Interviewer: The target is a tetratricopeptide repeat protein from Adineta.

Target sequence: MGNYPKALSSHEKALEIRQQSLPPNHPNLAMSYNNIGLVYENMGNYSKARTFYEYAIQIGEQSLASNHPNLQNYRNNLEDVKNK

Starting nanobody, numbered sequentially: QVQLVESGGGLVQAGGSLRLSCAVSGRTSSIKQSGWFRQAPGKEREFVAGISWSNGKTYVADSAKGRFTISRDNAKNSVYLQMDSLKPEDTALYYCAASDTFAGRYIDREDAYDYWGQGTQVTVSS

A model of the two together, with the target as the first chain:
């Protein structure tokens, strides 16, 4: 297993920095939320993973085409943890 | 385990001020954010204010902007809500909340919080 608390801390810091410098619906913010979701999924915290994937989707729906590969990836990630 | 205990509620006249306190105890080293929510009778619970524990950035609901200020005392592991220019519509049960997760701009979402206090009543009379 990797060092998930350190990975989580790193992604949370990136989110803080990006929020200060990017518009609120910027696609990189969606990516940051998705990355946090992936860390929680790897830790087995599926409830938090689901919450953060939903945040990624909400931003992605405002800033990406409905068939954009990244948005589809976020939706697939959400679907994977909803059944667990 | 994290425990939150609110205090400072009470009866106050419109235009007055109150300061709510939230004592945070237990495994506090993992806390990344805290906030205040409120629930008036017959209404859904709503976000009032939140604060990042890493950089101190605050987030305040539109209904409270300019009137309420959230702050944190790192040494005491306490979170405060200073409420000024109170109105009868601020009457509610006020809850402190905290989380091991920083939710960014979604700090105003109930599902962003892991730990909840019992609430303290604020009543604003006209």
């Amino acid at each position: 297993m990797g060092n998930y608390p350190k990975a989580l801390s790193s992604h949370e810091k990136a989110l803080e920095i990006r929020q200060q410098s990017l518009p609120p619906n910027h696609p990189n913010l969606a990516m940051s939320y998705n990355n946090i979701g992936l860390v929680y999924e790897n830790m087995g915290n599926y409830s938090k993973a689901r919450t953060f994937y939903e945040y990624a989707i909400q931003i992605g729906e405002q800033s990406l085409a409905s068939n954009h590969p990244n948005l589809q990836n976020y939706r697939n990630n959400l679907e994977d943890v909803k059944n667990k | 385990q994290v425990q939150l205990v609110e205090s400072g509620g009470g009866l106050v006249q419109a235009g007055g001020s109150l300061r709510l306190s939230c004592a945070v105890s237990g495994r506090t080293s993992s806390i990344k954010q805290s906030g205040w929510f409120r629930q008036a009778p017959g209404k859904e619970r709503e976000f009032v204010a939140g604060i990042s524990w890493s950089n101190g950035k605050t987030y305040v609901a539109d209904s409270a902007k300019g009137r309420f200020t959230i702050s944190r005392d790192n040494a005491k592991n306490s979170v405060y809500l200073q409420m000024d220019s109170l109105k009868p519509e601020d009457t509610a049960l006020y809850y402190c909340a905290a989380s091991d997760t920083f939710a960014g701009r979604y700090i105003d979402r109930e599902d962003a919080y892991d730990y909840w206090g019992q609430g303290t009543q604020v009543t604003v009379s006209s």

Designer: All structures and binding effects here are inferred by computation, not observed.

Interviewer: The first candidate changes the binder's tyrosine 106 to phenylalanine, in CDR3. Gain, loss or no change?

Designer: A predicted gain, making this the baseline. The ring still rests against the target's Tyr33, Tyr55 and Ile59, and adds Gln58. Dropping the hydroxyl probably suits this largely nonpolar patch. The binder's Ser99 also gains a hydrogen bond to target Lys48.

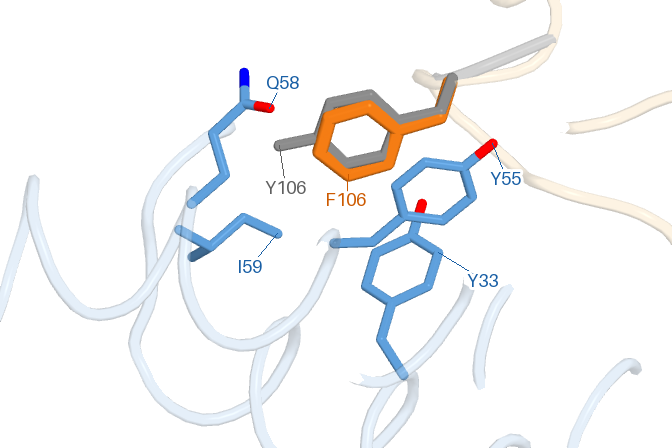
Tyrosine 106 to phenylalanine beside Tyr33, Tyr55, Gln58 and Ile59, with the old side chain gray, the new one orange and target residues blue. Dashes in these pictures mark polar contacts in a single prediction; some don't hold up in repeat predictions, and the text doesn't count them.

Interviewer: How does phenylalanine 106 to leucine alter recognition?

Designer: Predicted recognition worsens sharply. Leucine keeps the target's Tyr33 and Tyr55 but loses Gln58 and Ile59, and hydrogen bonds elsewhere in CDR3 disappear. Hydrophobicity alone seems insufficient.

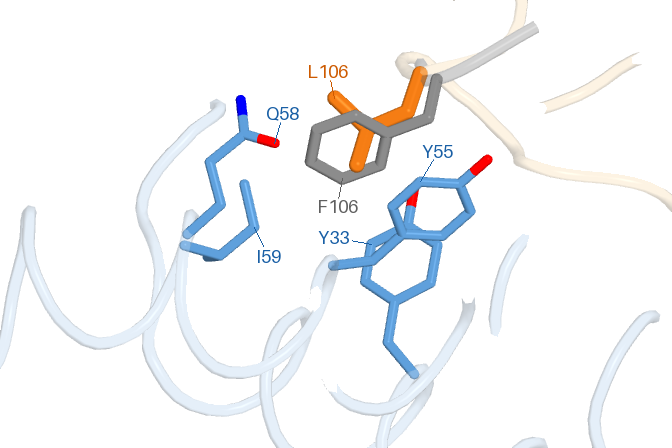
Phenylalanine 106 to leucine, with target Tyr33, Tyr55, Gln58 and Ile59.

Interviewer: Would it bind better or worse with lysine 32 to histidine, phenylalanine 102 to serine and phenylalanine 106 to leucine together?

Designer: Far worse, by prediction, with no reliable placement on the target. In the baseline, CDR1's Lys32 forms a salt bridge with target Glu12, and Phe102 lies against target Glu16. Leucine is already costly alone, so the other mutations can't be judged.

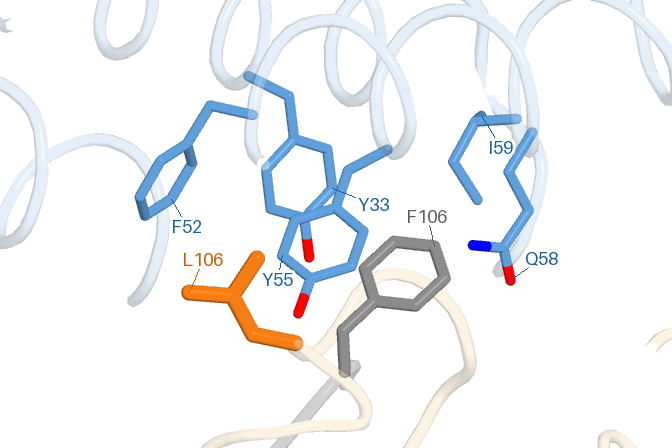
Phenylalanine 106 to leucine in the combined candidate, near target Tyr33, Phe52, Tyr55 and Ile59.

Interviewer: Gain, loss or no change from aspartate 114 to asparagine?

Designer: A computed loss. This CDR3 aspartate forms a salt bridge with target Lys48, which the neutral amide only grazes. The binder's Asp100 pairs with that lysine instead, apparently without compensating, and Ser99 loses its hydrogen bond.

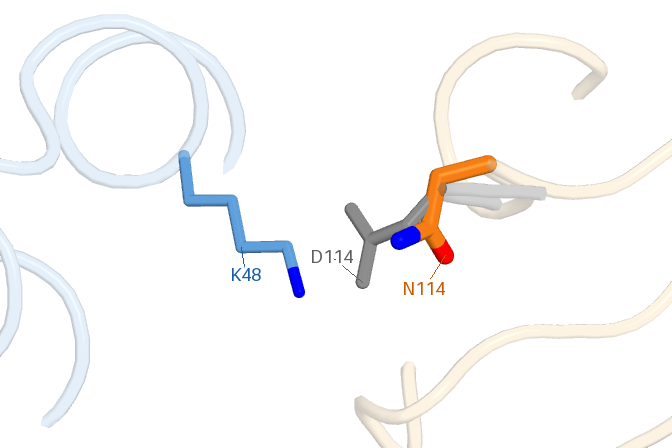
Aspartate 114 to asparagine beside target Lys48.

Interviewer: What does threonine 101 to serine do to recognition?

Designer: It improves in the model, and serine joins the baseline. This CDR3 position stays against the target's Tyr40 and Phe52, but its hydrogen bond moves from Tyr40 to Lys48. Shedding the methyl may let it settle closer to the lysine.

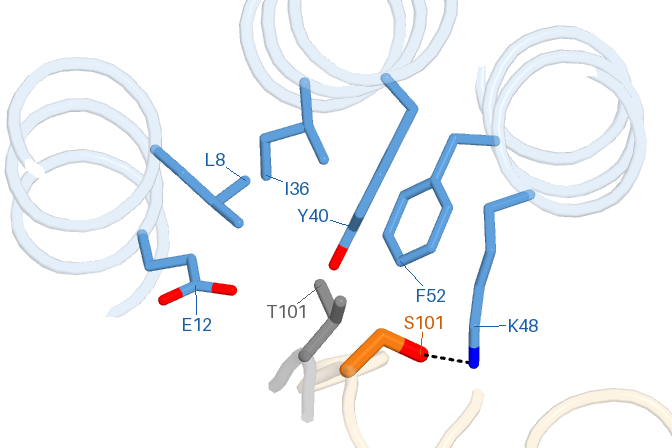
Threonine 101 to serine among target Tyr40, Lys48 and Phe52.

Interviewer: Better or worse after phenylalanine 106 to tryptophan?

Designer: Much worse, the prediction says. Tryptophan touches the same target residues, Tyr33, Tyr55, Gln58 and Ile59, so the contacts don't explain it. The larger ring may fit awkwardly.

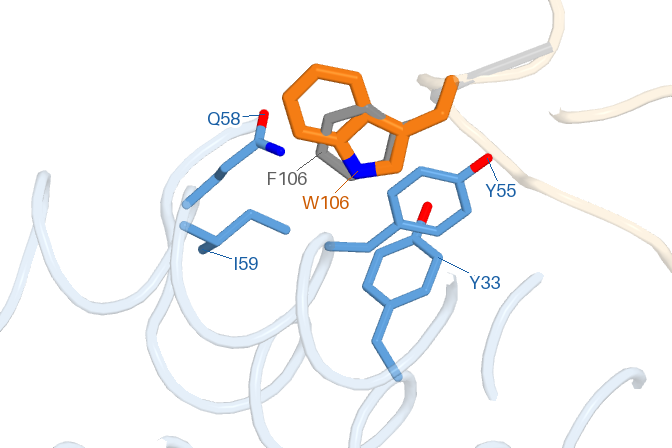
Phenylalanine 106 to tryptophan, with target Tyr33, Tyr55, Gln58 and Ile59.

Interviewer: Is glycine 104 to valine a gain, a loss or neither?

Designer: A large predicted loss. Glycine sits in CDR3, lightly brushing the target's Leu15, Gln19 and Tyr33. Valine only skims Tyr33, and the binder's Ala103 loses its backbone hydrogen bond to that tyrosine. A branched side chain may distort the loop here.

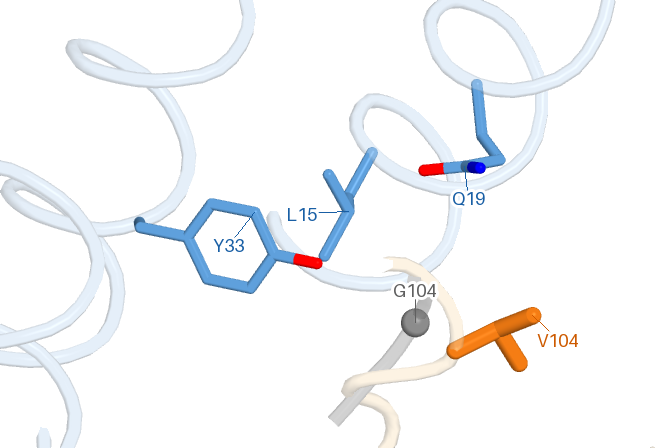
Glycine 104 to valine near target Leu15, Gln19 and Tyr33.

Interviewer: How is recognition affected by phenylalanine 106 to asparagine?

Designer: It is expected to worsen. Asparagine hydrogen-bonds to target Tyr33 and touches Tyr55, but gives up Gln58 and Ile59. The polar bond seems a poor substitute for the ring's broad contact.

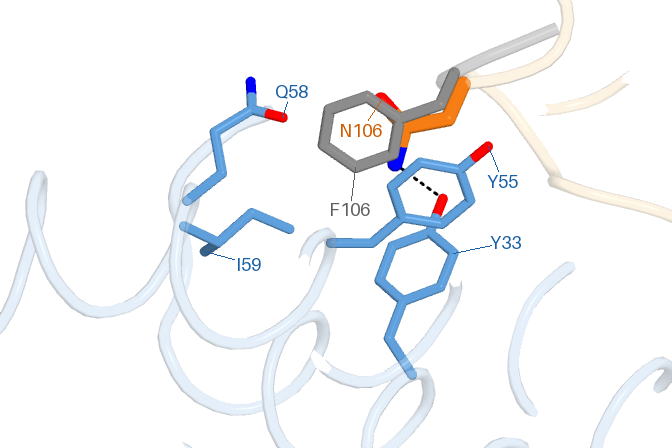
Phenylalanine 106 to asparagine, with target Tyr33, Tyr55, Gln58 and Ile59.

Interviewer: And would phenylalanine 106 to alanine bind better or worse?

Designer: Worse, as modelled. Alanine touches target Tyr55 and bonds to Tyr33 through its backbone, but cannot reach Gln58 or Ile59. Both it and asparagine cost less than leucine, which the contacts don't readily explain.

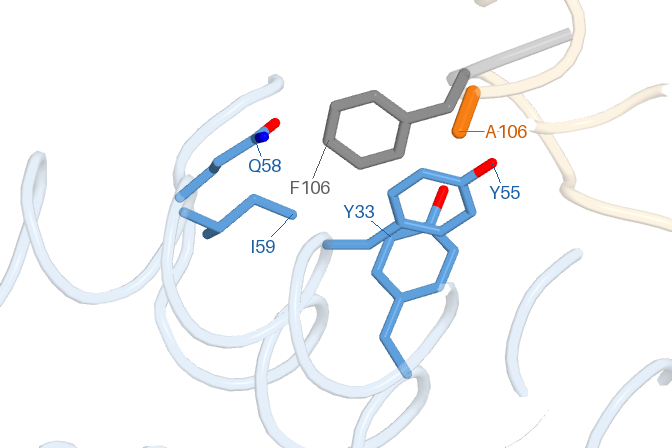
Phenylalanine 106 to alanine, with target Tyr33, Tyr55, Gln58 and Ile59.

Interviewer: Gain, loss or no change from serine 54 to lysine, in CDR2?

Designer: Essentially no predicted change, so serine stays. Its hydrogen bond to target Glu16 goes, and lysine makes only glancing contact with the target's Ser9 and Glu16, forming no salt bridge. That hydrogen bond appears dispensable.

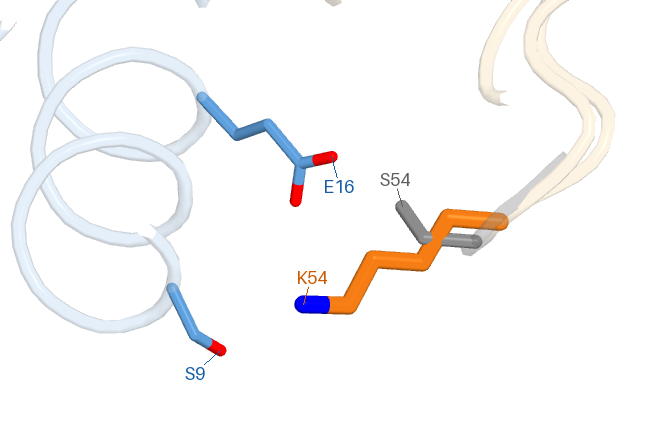
Serine 54 to lysine near target Ser9 and Glu16.

Interviewer: How do serine 99 to lysine, aspartate 100 to proline and phenylalanine 102 to asparagine together alter recognition?

Designer: It deteriorates badly in the prediction, which finds no trustworthy bound arrangement. The mutations put a positive charge where serine bonded to target Lys48, constrain the adjacent backbone, and remove the ring beside target Glu16. Any of these could contribute.

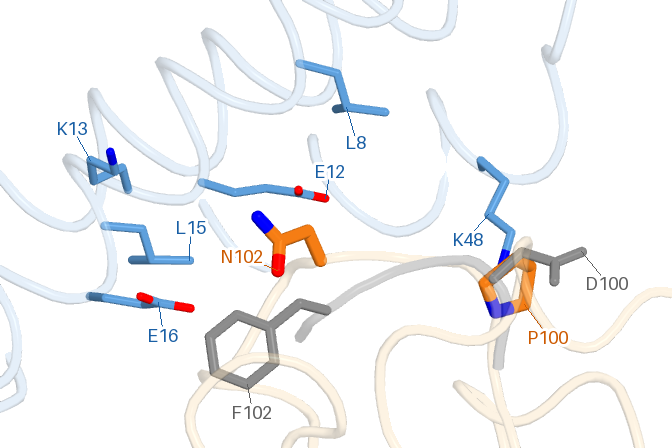
Phenylalanine 102 to asparagine and aspartate 100 to proline, overlaid on the baseline's pose near target Glu12, Leu15, Glu16 and Lys48.

Interviewer: Better or worse with lysine 32 to arginine, serine 99 to asparagine and glycine 104 to proline?

Designer: Worse, computationally. Arginine keeps the salt bridge to target Glu12, asparagine loses the bond to Lys48, and proline presses against Leu15 and Gln19. As with valine at 104, the binder's Ala103 loses its backbone bond to target Tyr33. That is suggestive, but proline isn't isolated here.

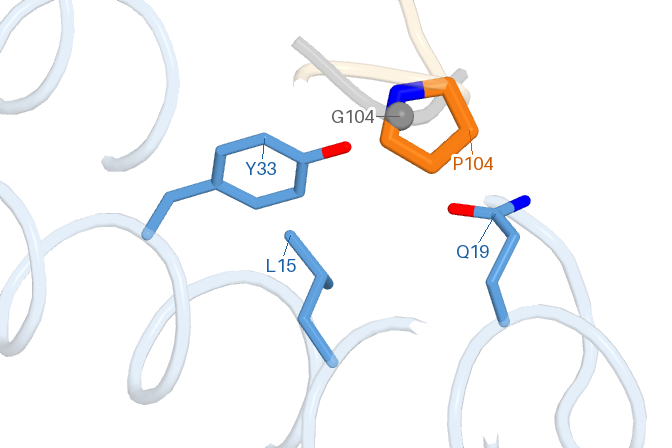
Glycine 104 to proline near target Leu15, Gln19 and Tyr33.

Interviewer: Gain, loss or no change from arginine 105 to asparagine?

Designer: A modelled gain, and the baseline takes it. This CDR3 position keeps its backbone hydrogen bonds to the target's Gln19 and Tyr33. Arginine's bonds to the target loop at Pro24 and Asn25 go, but asparagine nestles against Gln19, and the binder's Phe102 reaches target Leu15. A neutral amide may sit more comfortably here.

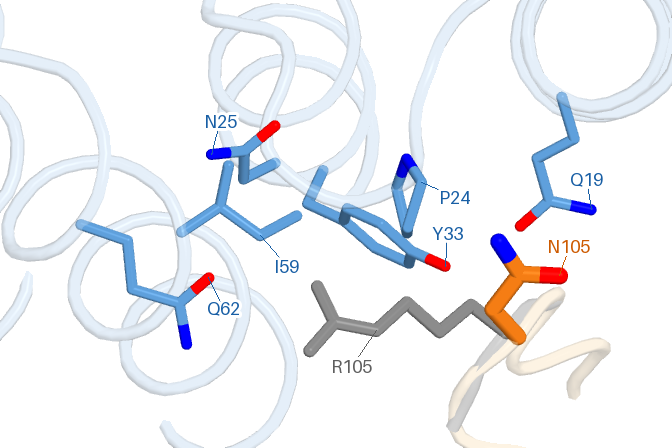
Arginine 105 to asparagine, with target Gln19, Pro24, Asn25 and Tyr33.

Interviewer: What happens to recognition with serine 99 to glycine, phenylalanine 102 to methionine and asparagine 105 to glutamine?

Designer: Predicted recognition improves, and all three carry forward. Glycine gives up the bond to target Lys48, while the binder's Asp100 gains a salt bridge there. Methionine keeps target Leu15 and trades Glu16 for Glu12. Glutamine retains the backbone bonds, and its longer side chain hydrogen-bonds to target Gln19 and the backbone of Pro24. No single mutation can take the credit.

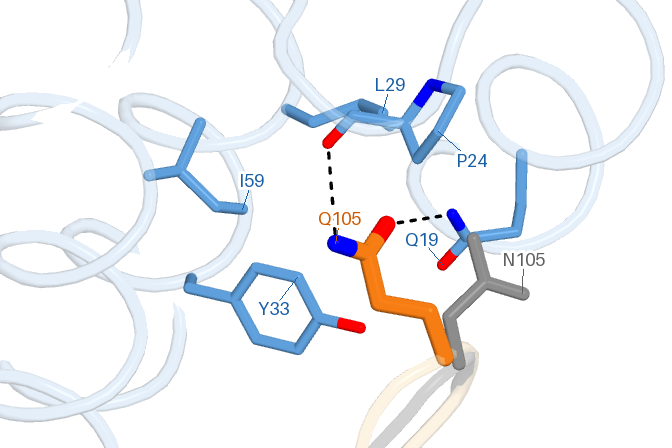
Asparagine 105 to glutamine, with target Gln19, Pro24, Leu29 and Tyr33.

Interviewer: Would it bind better or worse after methionine 102 to glutamate?

Designer: Worse, according to the model. Glutamate still touches target Glu12 but loses Leu15, and the binder's Asp100 loses its salt bridge. A negative charge near the target's Glu12 and Glu16 is probably unwelcome.

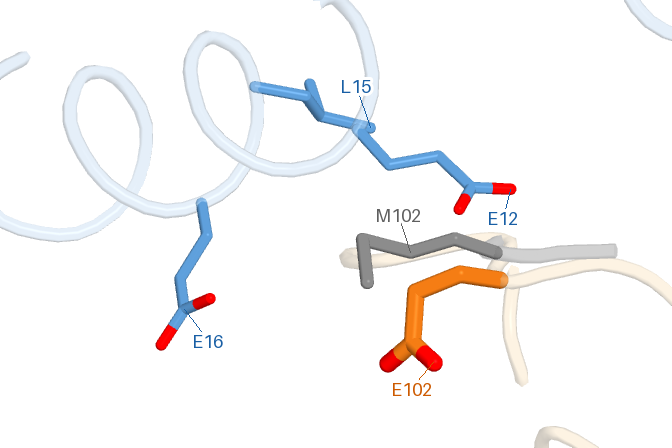
Methionine 102 to glutamate beside target Glu12, Leu15 and Glu16.

Interviewer: Gain, loss or no change from phenylalanine 106 to histidine?

Designer: A large computed loss. Histidine touches the target's Tyr33, Tyr55 and Ile59 and hydrogen-bonds to Tyr33 and Gln58, but the binder's Gln105 loses its backbone bond and packing with target Gln19. A polar ring may be costly to bury and may shift the loop.

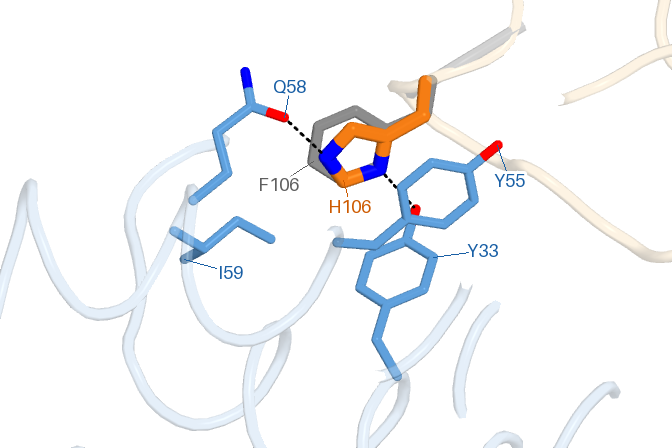
Phenylalanine 106 to histidine, with target Tyr33, Tyr55, Gln58 and Ile59.

Interviewer: Which design comes out best?

Designer: The one carrying Gly99, Ser101, Met102, Gln105 and Phe106. It is predicted to bind far better than the start, with a confidently modelled interface.

Its sequence: QVQLVESGGGLVQAGGSLRLSCAVSGRTSSIKQSGWFRQAPGKEREFVAGISWSNGKTYVADSAKGRFTISRDNAKNSVYLQMDSLKPEDTALYYCAAGDSMAGQFIDREDAYDYWGQGTQVTVSS

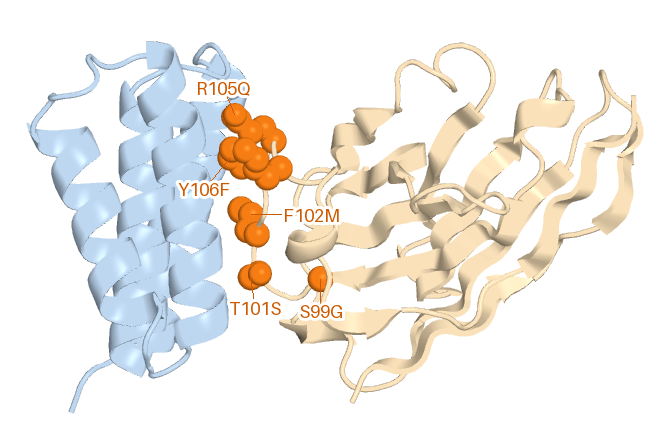
The final complex, with the target pale blue, the binder pale orange and side chains that differ from the start as orange spheres.

Interviewer: What does this target want from a binder?

Designer: The predictions favor an interface carried mainly by CDR3. Position 106 prefers phenylalanine against the target's Tyr33, Tyr55, Gln58 and Ile59, over every larger, smaller or more polar alternative tried. They favor serine at 101 by target Tyr40, Lys48 and Phe52, a hydrophobic residue at 102 by Leu15, and a neutral amide at 105 by Gln19. Glycine at 104 seems to preserve the loop's backbone bonding to Tyr33.

Around that core, the binder's Asp100 and Asp114 pair with target Lys48, and its Lys32 with Glu12. Its Arg109 and Asp111 meet target Tyr55, though neither is varied, and position 54 tolerates lysine. The predictions argue against acid at 102, branching at 104, neutralising 114, and trading the nonpolar ring at 106 for extra hydrogen bonds.